# Designing a minibinder against the methyltransferase RsmD

The target is 16S rRNA (guanine(966)-N(2))-methyltransferase RsmD, from the Terrabacteria group.

Target sequence: MKEAGRVIAGSARGTRLEAPGPATRPLADRVKETLFAILEPGLRGARVLDLYAGSGAAGIEALSRGASGATFVERDKAALAVIERNLARTKLGGPAVLIVRGSVASFLDRTPPLPAQRFDVVVLDPPYDDPAELLTTLGRLGRSDGHLRPGGRLVAKHFWRDAPPARIGLLASERVRRFGETALTFYRIEEDG

Starting minibinder: MKKKANIEQLEDLLQEYYGEDELDFDVYPSLLKDENLLKKAKVDDDVVYFKVVDGKVEIINPR

Folding the sequences together gives this model.
């Protein structure tokens, strides 16, 4: 009954994913297809961070397409249970997968590893009713001592009217795509001078 | 009624163990399906051991 769509491509292609609750709207297949088509050149072997993970659909799609590992950050008990079940049914819960119960802010305040070991790709889908949360999270990720690897990529899913700035710290927007009320903004983290 | 997922059971047990209503923790899901193996969750700098026995999560003291 509560579905978060299907895995579109890769090793778990076609597997149905569960959604955390009735108020959660699944990521449309077209949005997911576009998102991962744009990210795909860098996904094989990537360390992926799924912030505001919800059902885990984004991180799971990345794993299915060949990411080497994924970290899912989520604080909602029902969503955490759904992530566990979705990892089990896709068989993508291998040893390089971590579930972090906690807030995104708390996670991003941890000391990141050395730059070469940081995340290659970050996907974030914060709630639309709090656009300040999007900006705060992007600010944390745009720091030189943040959790993105130099040259890493970030995609933010947001309400179309609440497009974040073209630059936030070291993050520079490369592309924006709109699907009705939903937009995706793609950033790359640049080296400081 | 849905069975509680192992991660939900773990959250409940960790909250009781530490006496806190909100508790952050890390867990590797690869170990959640393996019955009867000693597993780890990380709470700040603490490591808490647990097992899954017949679909039930049990916190284990190392003694």
């Amino acid at each position: 009954m509560k579905e978060a769509g299907r895995v579109i491509a890769g090793s778990a292609r076609g597997t149905r994913l569960e959604a955390p609750g009735p108020a959660t709207r699944p990521l449309a297949d077209r949005v997911k297809e576009t998102l991962f088509a744009i990210l795909e050149p860098g996904l094989r072997g990537a360390r992926v961070l799924d912030l505001y993970a919800g059902s885990g659909a984004a991180g799971i799609e990345a794993l299915s397409r060949g990411a080497s590992g994924a970290t899912f950050v989520e604080r909602d008990k029902a969503a955490l249970a759904v992530i566990e079940r979705n990892l089990a049914r896709t068989k993508l819960g291998g040893p390089a997968v971590l579930i972090v119960r906690g807030s995104v802010a708390s996670f991003l305040d941890r000391t990141p590893p050395l730059p070469a070991q940081r995340f290659d790709v970050v996907v974030l889908d914060p709630p639309y009713d709090d656009p300040a949360e999007l900006l705060t999270t992007l600010g944390r990720l745009g720091r030189s001592d943040g959790h993105l690897r130099p040259g890493g990529r970030l995609v933010a899913k947001h309400f179309w009217r609440d497009a974040p700035p073209a630059r936030i710290g070291l993050l520079a927007s490369e592309r924006v795509r709109r699907f009705g009320e939903t937009a995706l903004t793609f950033y790359r983290i640049e080296e400081d001078g | 009624m849905k069975k509680k997922a192992n991660i939900e059971q773990l959250e409940d047990l960790l909250q009781e163990y530490y006496g806190e209503d909100e508790l952050d923790f890390d867990v590797y899901p690869s170990l959640l399906k393996d019955e009867n193996l000693l597993k780890k969750a990380k709470v700040d700098d603490d490591v808490v051991y647990f097992k899954v026995v017949d679909g039930k999560v049990e916190i284990i003291n190392p003694r």

All structures and effects on binding here are computed rather than measured, and reflect how a structure prediction model rates the interface.

## The first strand and the N-terminal loop

What happens on mutating V to W at position 27?

V27, in the binder's first strand, forms a backbone-to-backbone hydrogen bond with the target's I99. The mutation is predicted to be severely damaging, and the model can no longer place the binder reliably. Strand pairing requires a close approach, which the bulky tryptophan probably obstructs.

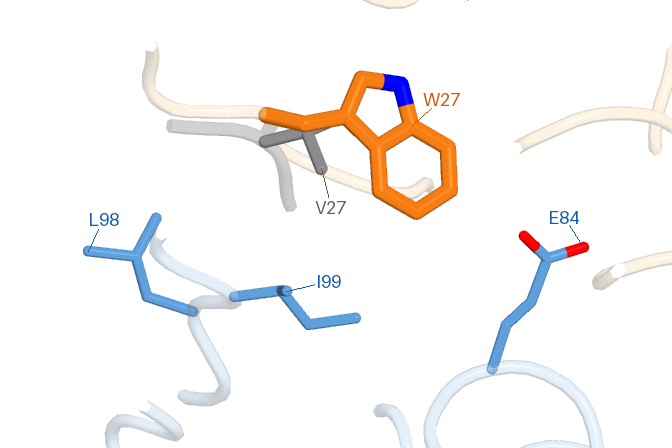
V to W at position 27, overlaid on the earlier pose near target E84, L98 and I99, with the old side chain gray, the new one orange and target residues blue. Dashes in these pictures mark polar contacts in a single prediction; the text counts only contacts that most of the models share.

How does K to F at position 2 fare?

K2 lies in the binder's N-terminal loop and has no consistent contact with the target. This candidate is far inferior to the starting design by the score, and its binding mode is uncertain. The contacts do not explain why.

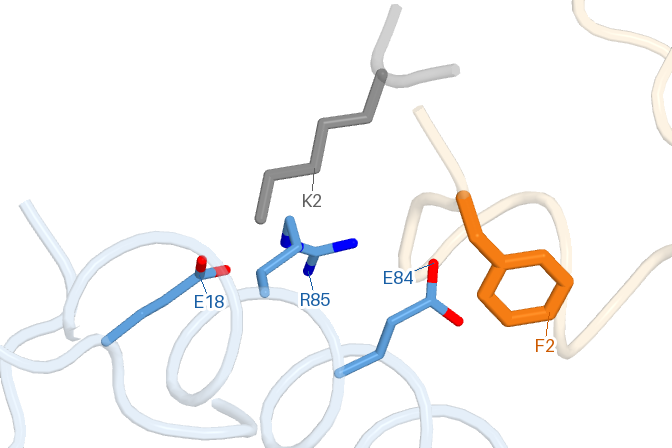
K to F at position 2, overlaid on the earlier pose near target E18, E84 and R85.

## The second helix

What does L to D at position 31 do?

L31, in the binder's second helix, also makes no lasting contact. Predicted affinity is much higher, and this candidate becomes the best design so far. D31 stays clear of the target too, and binder L32 stops packing against target E84, so no new contact accounts for the gain. Aspartate may suit a solvent-facing spot better than leucine, or help stabilize the start of the helix.

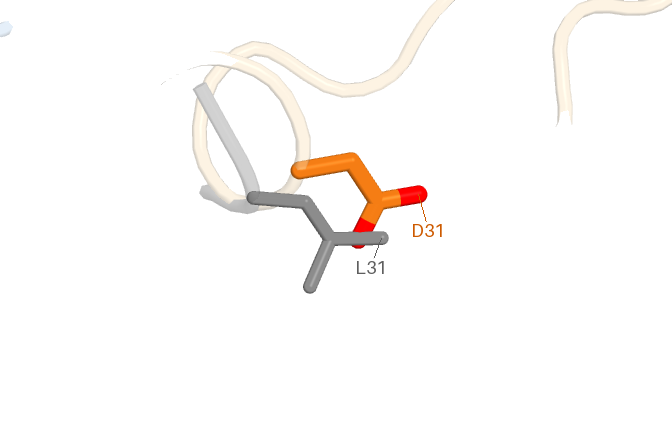
L to D at position 31, with no target residue near enough to draw.

With D31 in place, what about S to A at position 30?

S30 only grazes the target's G93, G94 and P95 loop. The candidate is inferior to the best design so far by the score. A30 forms a backbone hydrogen bond with target G93, and binder L32 returns to target E84. These added contacts leave the decline unexplained, and serine stays.

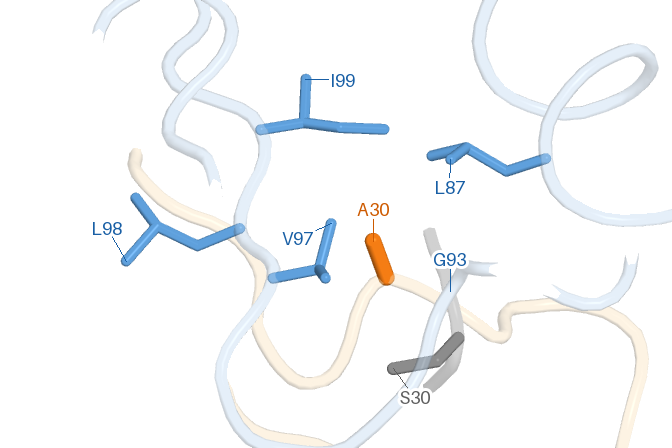
S to A at position 30, with the old binder overlaid on the new pose near target L87, G93, V97, L98 and I99.

## Aromatic residues of the first strand

What follows from F to L at position 25?

Binder F25 pairs its backbone with target R101 and packs against that residue. Predicted affinity is much lower, and no dependable pose emerges. Leucine is hydrophobic but lacks the flat ring, which may be needed to lie against the arginine or to support the binder's own strand.

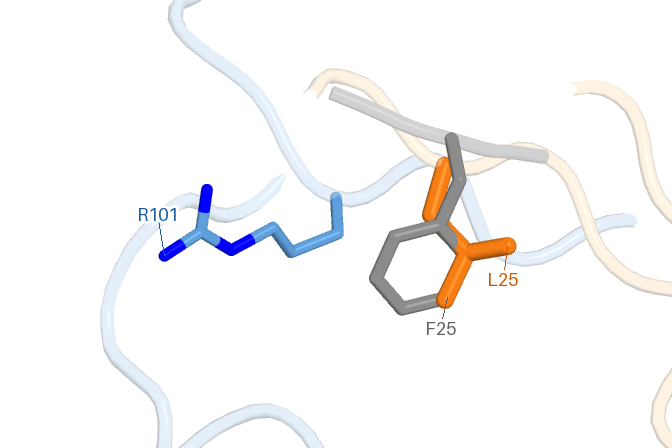
F to L at position 25, beside target R101.

And Y to K at position 28?

Binder Y28 rests against L98 in the target's strand. The mutation is predicted to be highly damaging, leaving the binder without a convincing placement. A flexible, charged lysine is probably a poor substitute for an aromatic ring as cover for that leucine.

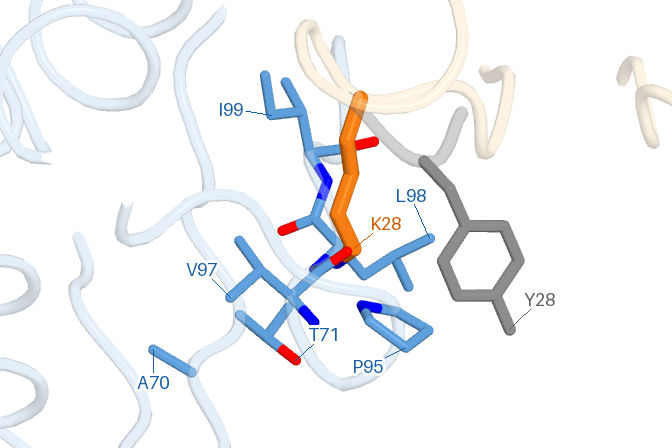
Y to K at position 28, overlaid on the earlier pose near target A70, T71, P95, V97, L98 and I99.

## Charged residues around the interface

What is the effect of E to L at position 11?

E11, in the binder's first helix, packs against target K77 and forms a salt bridge with target R101. By the score, the candidate is far inferior. The binder adopts a different pose, with L11 against target R177. Losing the acid next to two basic residues likely removes an anchor for the original arrangement.

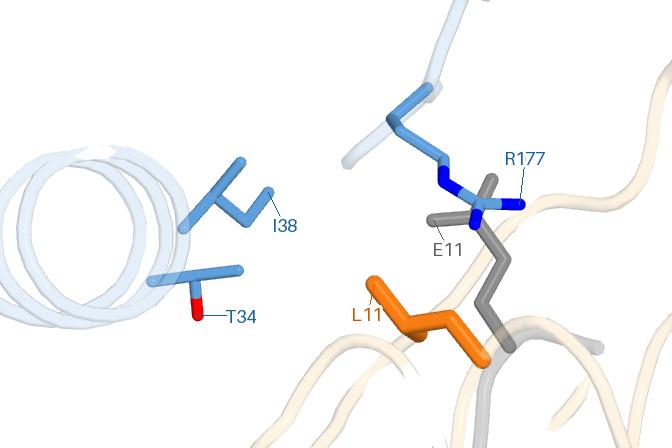
E to L at position 11, with the old binder overlaid on the new pose near target T34, I38 and R177.

How does K to E at position 33 turn out?

K33, in the binder's second helix, lightly brushes target G93. Predicted affinity is much lower after the charge reversal. E33 makes only a faint contact, now with target A88. So small a shift explains little, though an acid may be unwelcome near target E84 or the binder's own D31.

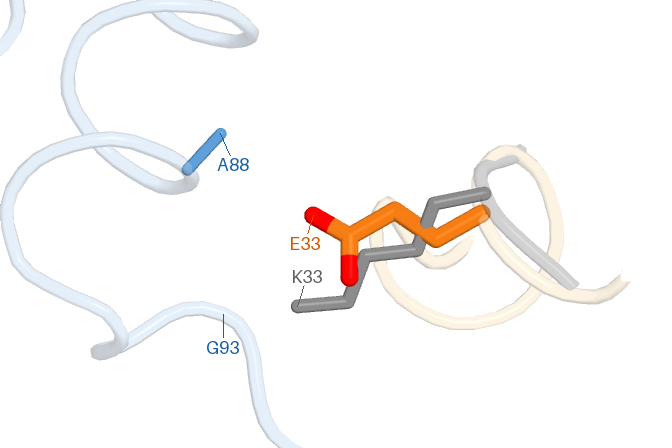
K to E at position 33, near target A88 and G93.

What comes of E to A at position 22?

E22 reaches from a binder loop to form a salt bridge with target R101. This mutation is predicted to be very damaging. A22 hardly reaches the arginine, and packing is also lost between binder E8 and target K77 and between binder P29 and target L98. The salt bridge seems to help seat the wider interface, even though other acids also engage R101.

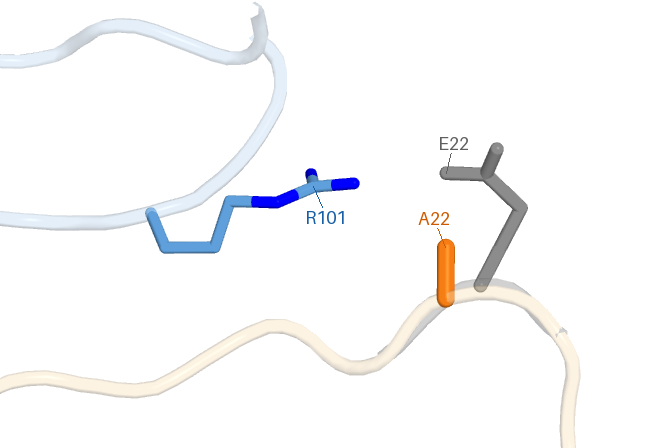
E to A at position 22, beside target R101.

## Where the binder's helices begin

What about S to N at position 30?

In the best design so far, which still carries only the D31 mutation, S30 skims target G93 to P95. Asparagine is predicted to be tolerated, with no clear gain, and is not kept. N30 hydrogen-bonds to the backbone of target G93 and packs against G94. Binder L32 regains target E84, while binder P29 gains target G93 but loses L98. These changes may roughly cancel.

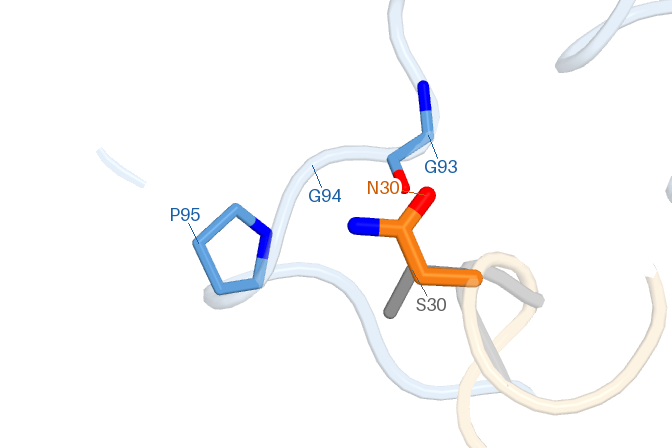
N replacing S at position 30, beside target G93, G94 and P95.

What does N to L at position 6 bring?

N6, at the start of the binder's first helix, has only a marginal contact with target E84. Predicted affinity is about the same, so asparagine stays. L6 makes a backbone hydrogen bond to target E84, as N6 does in the starting design. Because that bond uses the main chain, the side chain probably matters little.

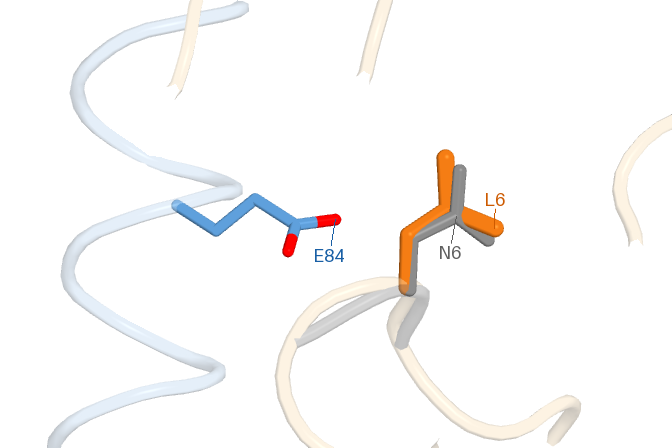
N to L at position 6, beside target E84.

How does S to V at position 30 compare?

The serine again has just its light contact with the target's G93 to P95 loop. Valine is far inferior by the score, and the model settles on no trustworthy pose. Unlike serine, alanine and asparagine, it branches at the beta carbon, which may crowd the loop or strain the start of the binder's helix.

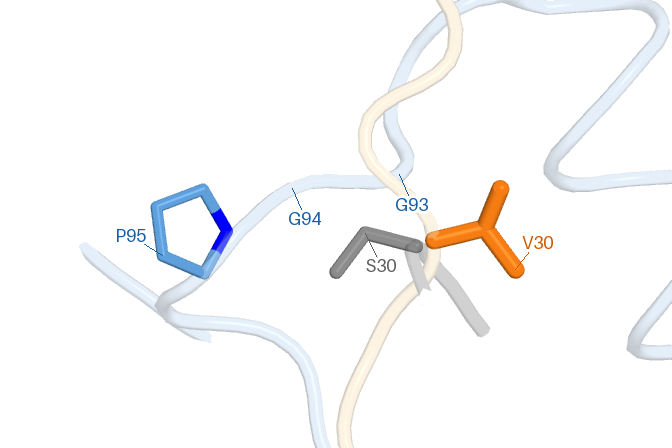
S to V at position 30, beside target G93, G94 and P95.

What happens with P to V at position 29?

P29, in the binder's second helix, packs against a hydrophobic patch of target L87, V97, L98 and I99. The mutation is predicted to be advantageous, and the candidate, with V29 and D31, becomes the best design so far.

V29 packs against target L87, G93, V97 and I99 and adds a backbone-to-backbone hydrogen bond with V97. Binder K33 now bonds to the backbone of target G93, while binder D26 loses its packing on target L98. Proline has no amide hydrogen to donate, so valine probably helps by extending the backbone pairing while keeping the patch covered.

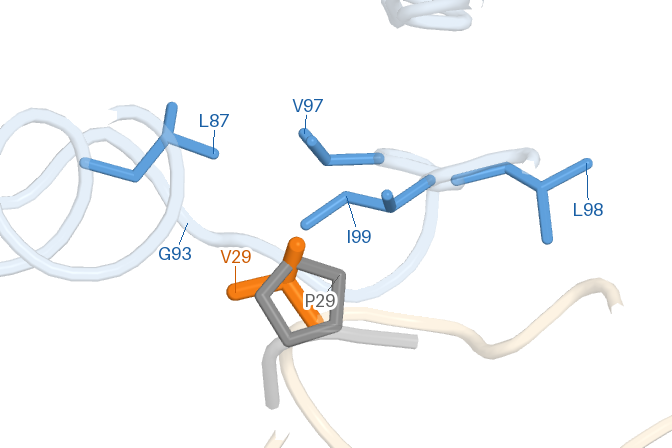
P to V at position 29, among target L87, G93, V97, L98 and I99.

What does S to A at position 30 do alongside V29?

S30 still sits at the fringe of target G93, G94 and P95. This time alanine is predicted to be tolerated, with essentially no change, and serine is retained. A30 grazes the same loop. Binder L32 regains target E84, and binder K33 loses its bond to target G93. Since this mutation scores worse next to P29, its effect appears to depend on the neighboring residue.

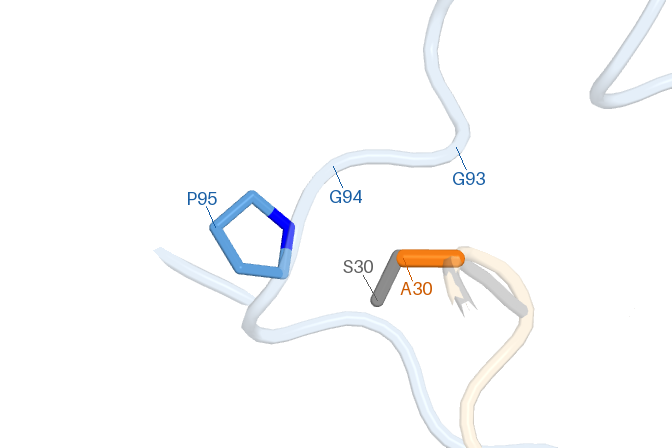
S to A at position 30, beside target G93, G94 and P95.

## Packing at either side of the interface

What is the result of A to H at position 5?

A5, in the loop before the binder's first helix, packs against A81 in a target helix. Predicted affinity is much lower. H5 touches both A81 and R85 of the target and binder L32 meets target E84, but the bond from binder K33 to target G93 disappears. The larger ring may nudge the binder out of position, despite reaching more of the target.

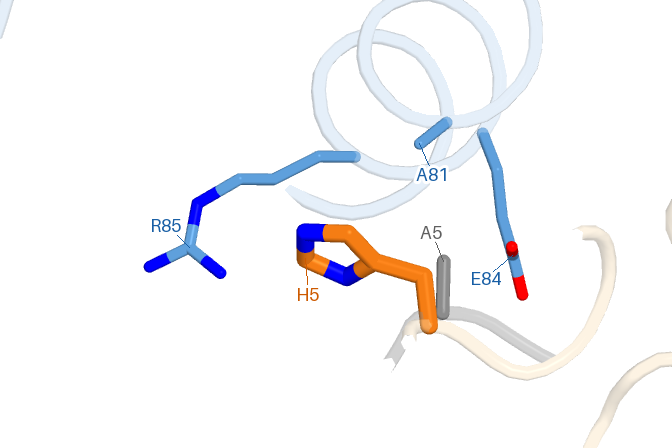
A to H at position 5, near target A81, E84 and R85.

What about F to A at position 25?

Binder F25 contributes both packing and backbone pairing at target R101. The candidate is far inferior to the best design so far by the score. A25 keeps the backbone bond but loses the packing. Binder E11 and L23 gain contacts with the arginine, while binder D24 loses its salt bridge there and its packing on target R101 and G102. With leucine also scoring poorly, the ring probably helps organize this whole region.

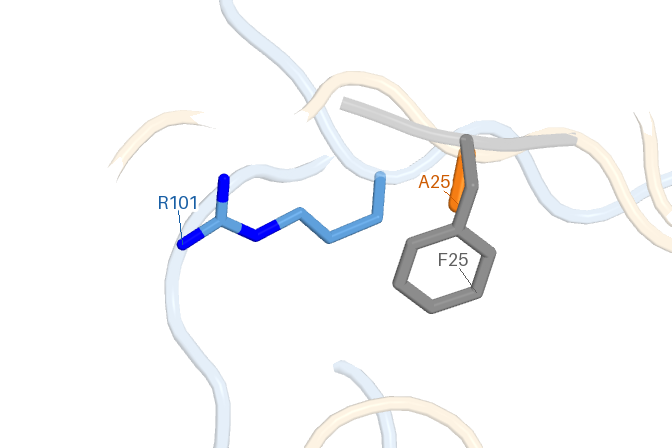
F to A at position 25, beside target R101.

## What this target wants from a binder

The best design overall carries two mutations, L to D at position 31 and P to V at position 29, and is far superior to the starting design by the score, with a confidently predicted interface.

Final sequence: MKKKANIEQLEDLLQEYYGEDELDFDVYVSDLKDENLLKKAKVDDDVVYFKVVDGKVEIINPR

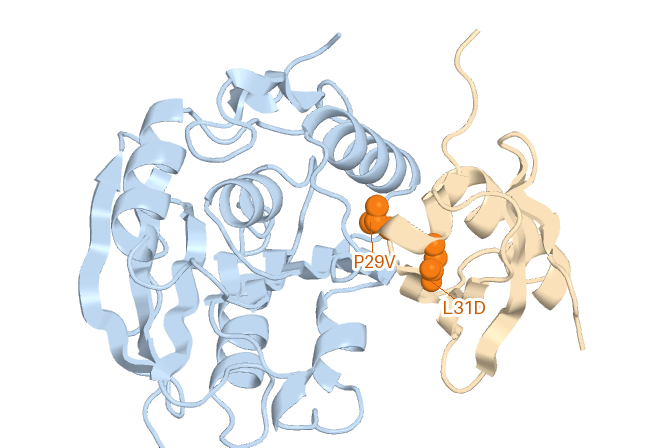
The final complex, with the target pale blue, the binder pale orange and the side chains that differ from the start as orange spheres.

The predictions favor a binder that pairs its backbone with the target's strand, with binder positions 25, 27 and 29 meeting target R101, I99 and V97. That stretch does best with aromatic rings at 25 and 28, a compact side chain at 27, and a hydrophobic residue with a free backbone amide at 29.

They also favor acids facing the target's basic residues, especially binder E11 and E22 at target R101. Binder D12, D24 and D26 form further modelled salt bridges with target K77, R101 and R110 respectively, and binder I7 packs against target L80, E84 and I99, though none of these is tested by mutation. Away from direct contact, aspartate is preferred to leucine at binder position 31.

Binder position 6 accepts leucine, and position 30 accepts asparagine or, beside V29, alanine. The predictions argue against bulk at 5 or 27, valine at 30, removing the rings at 25 and 28 or the acids at 11 and 22, and replacing K2 with phenylalanine or K33 with glutamate.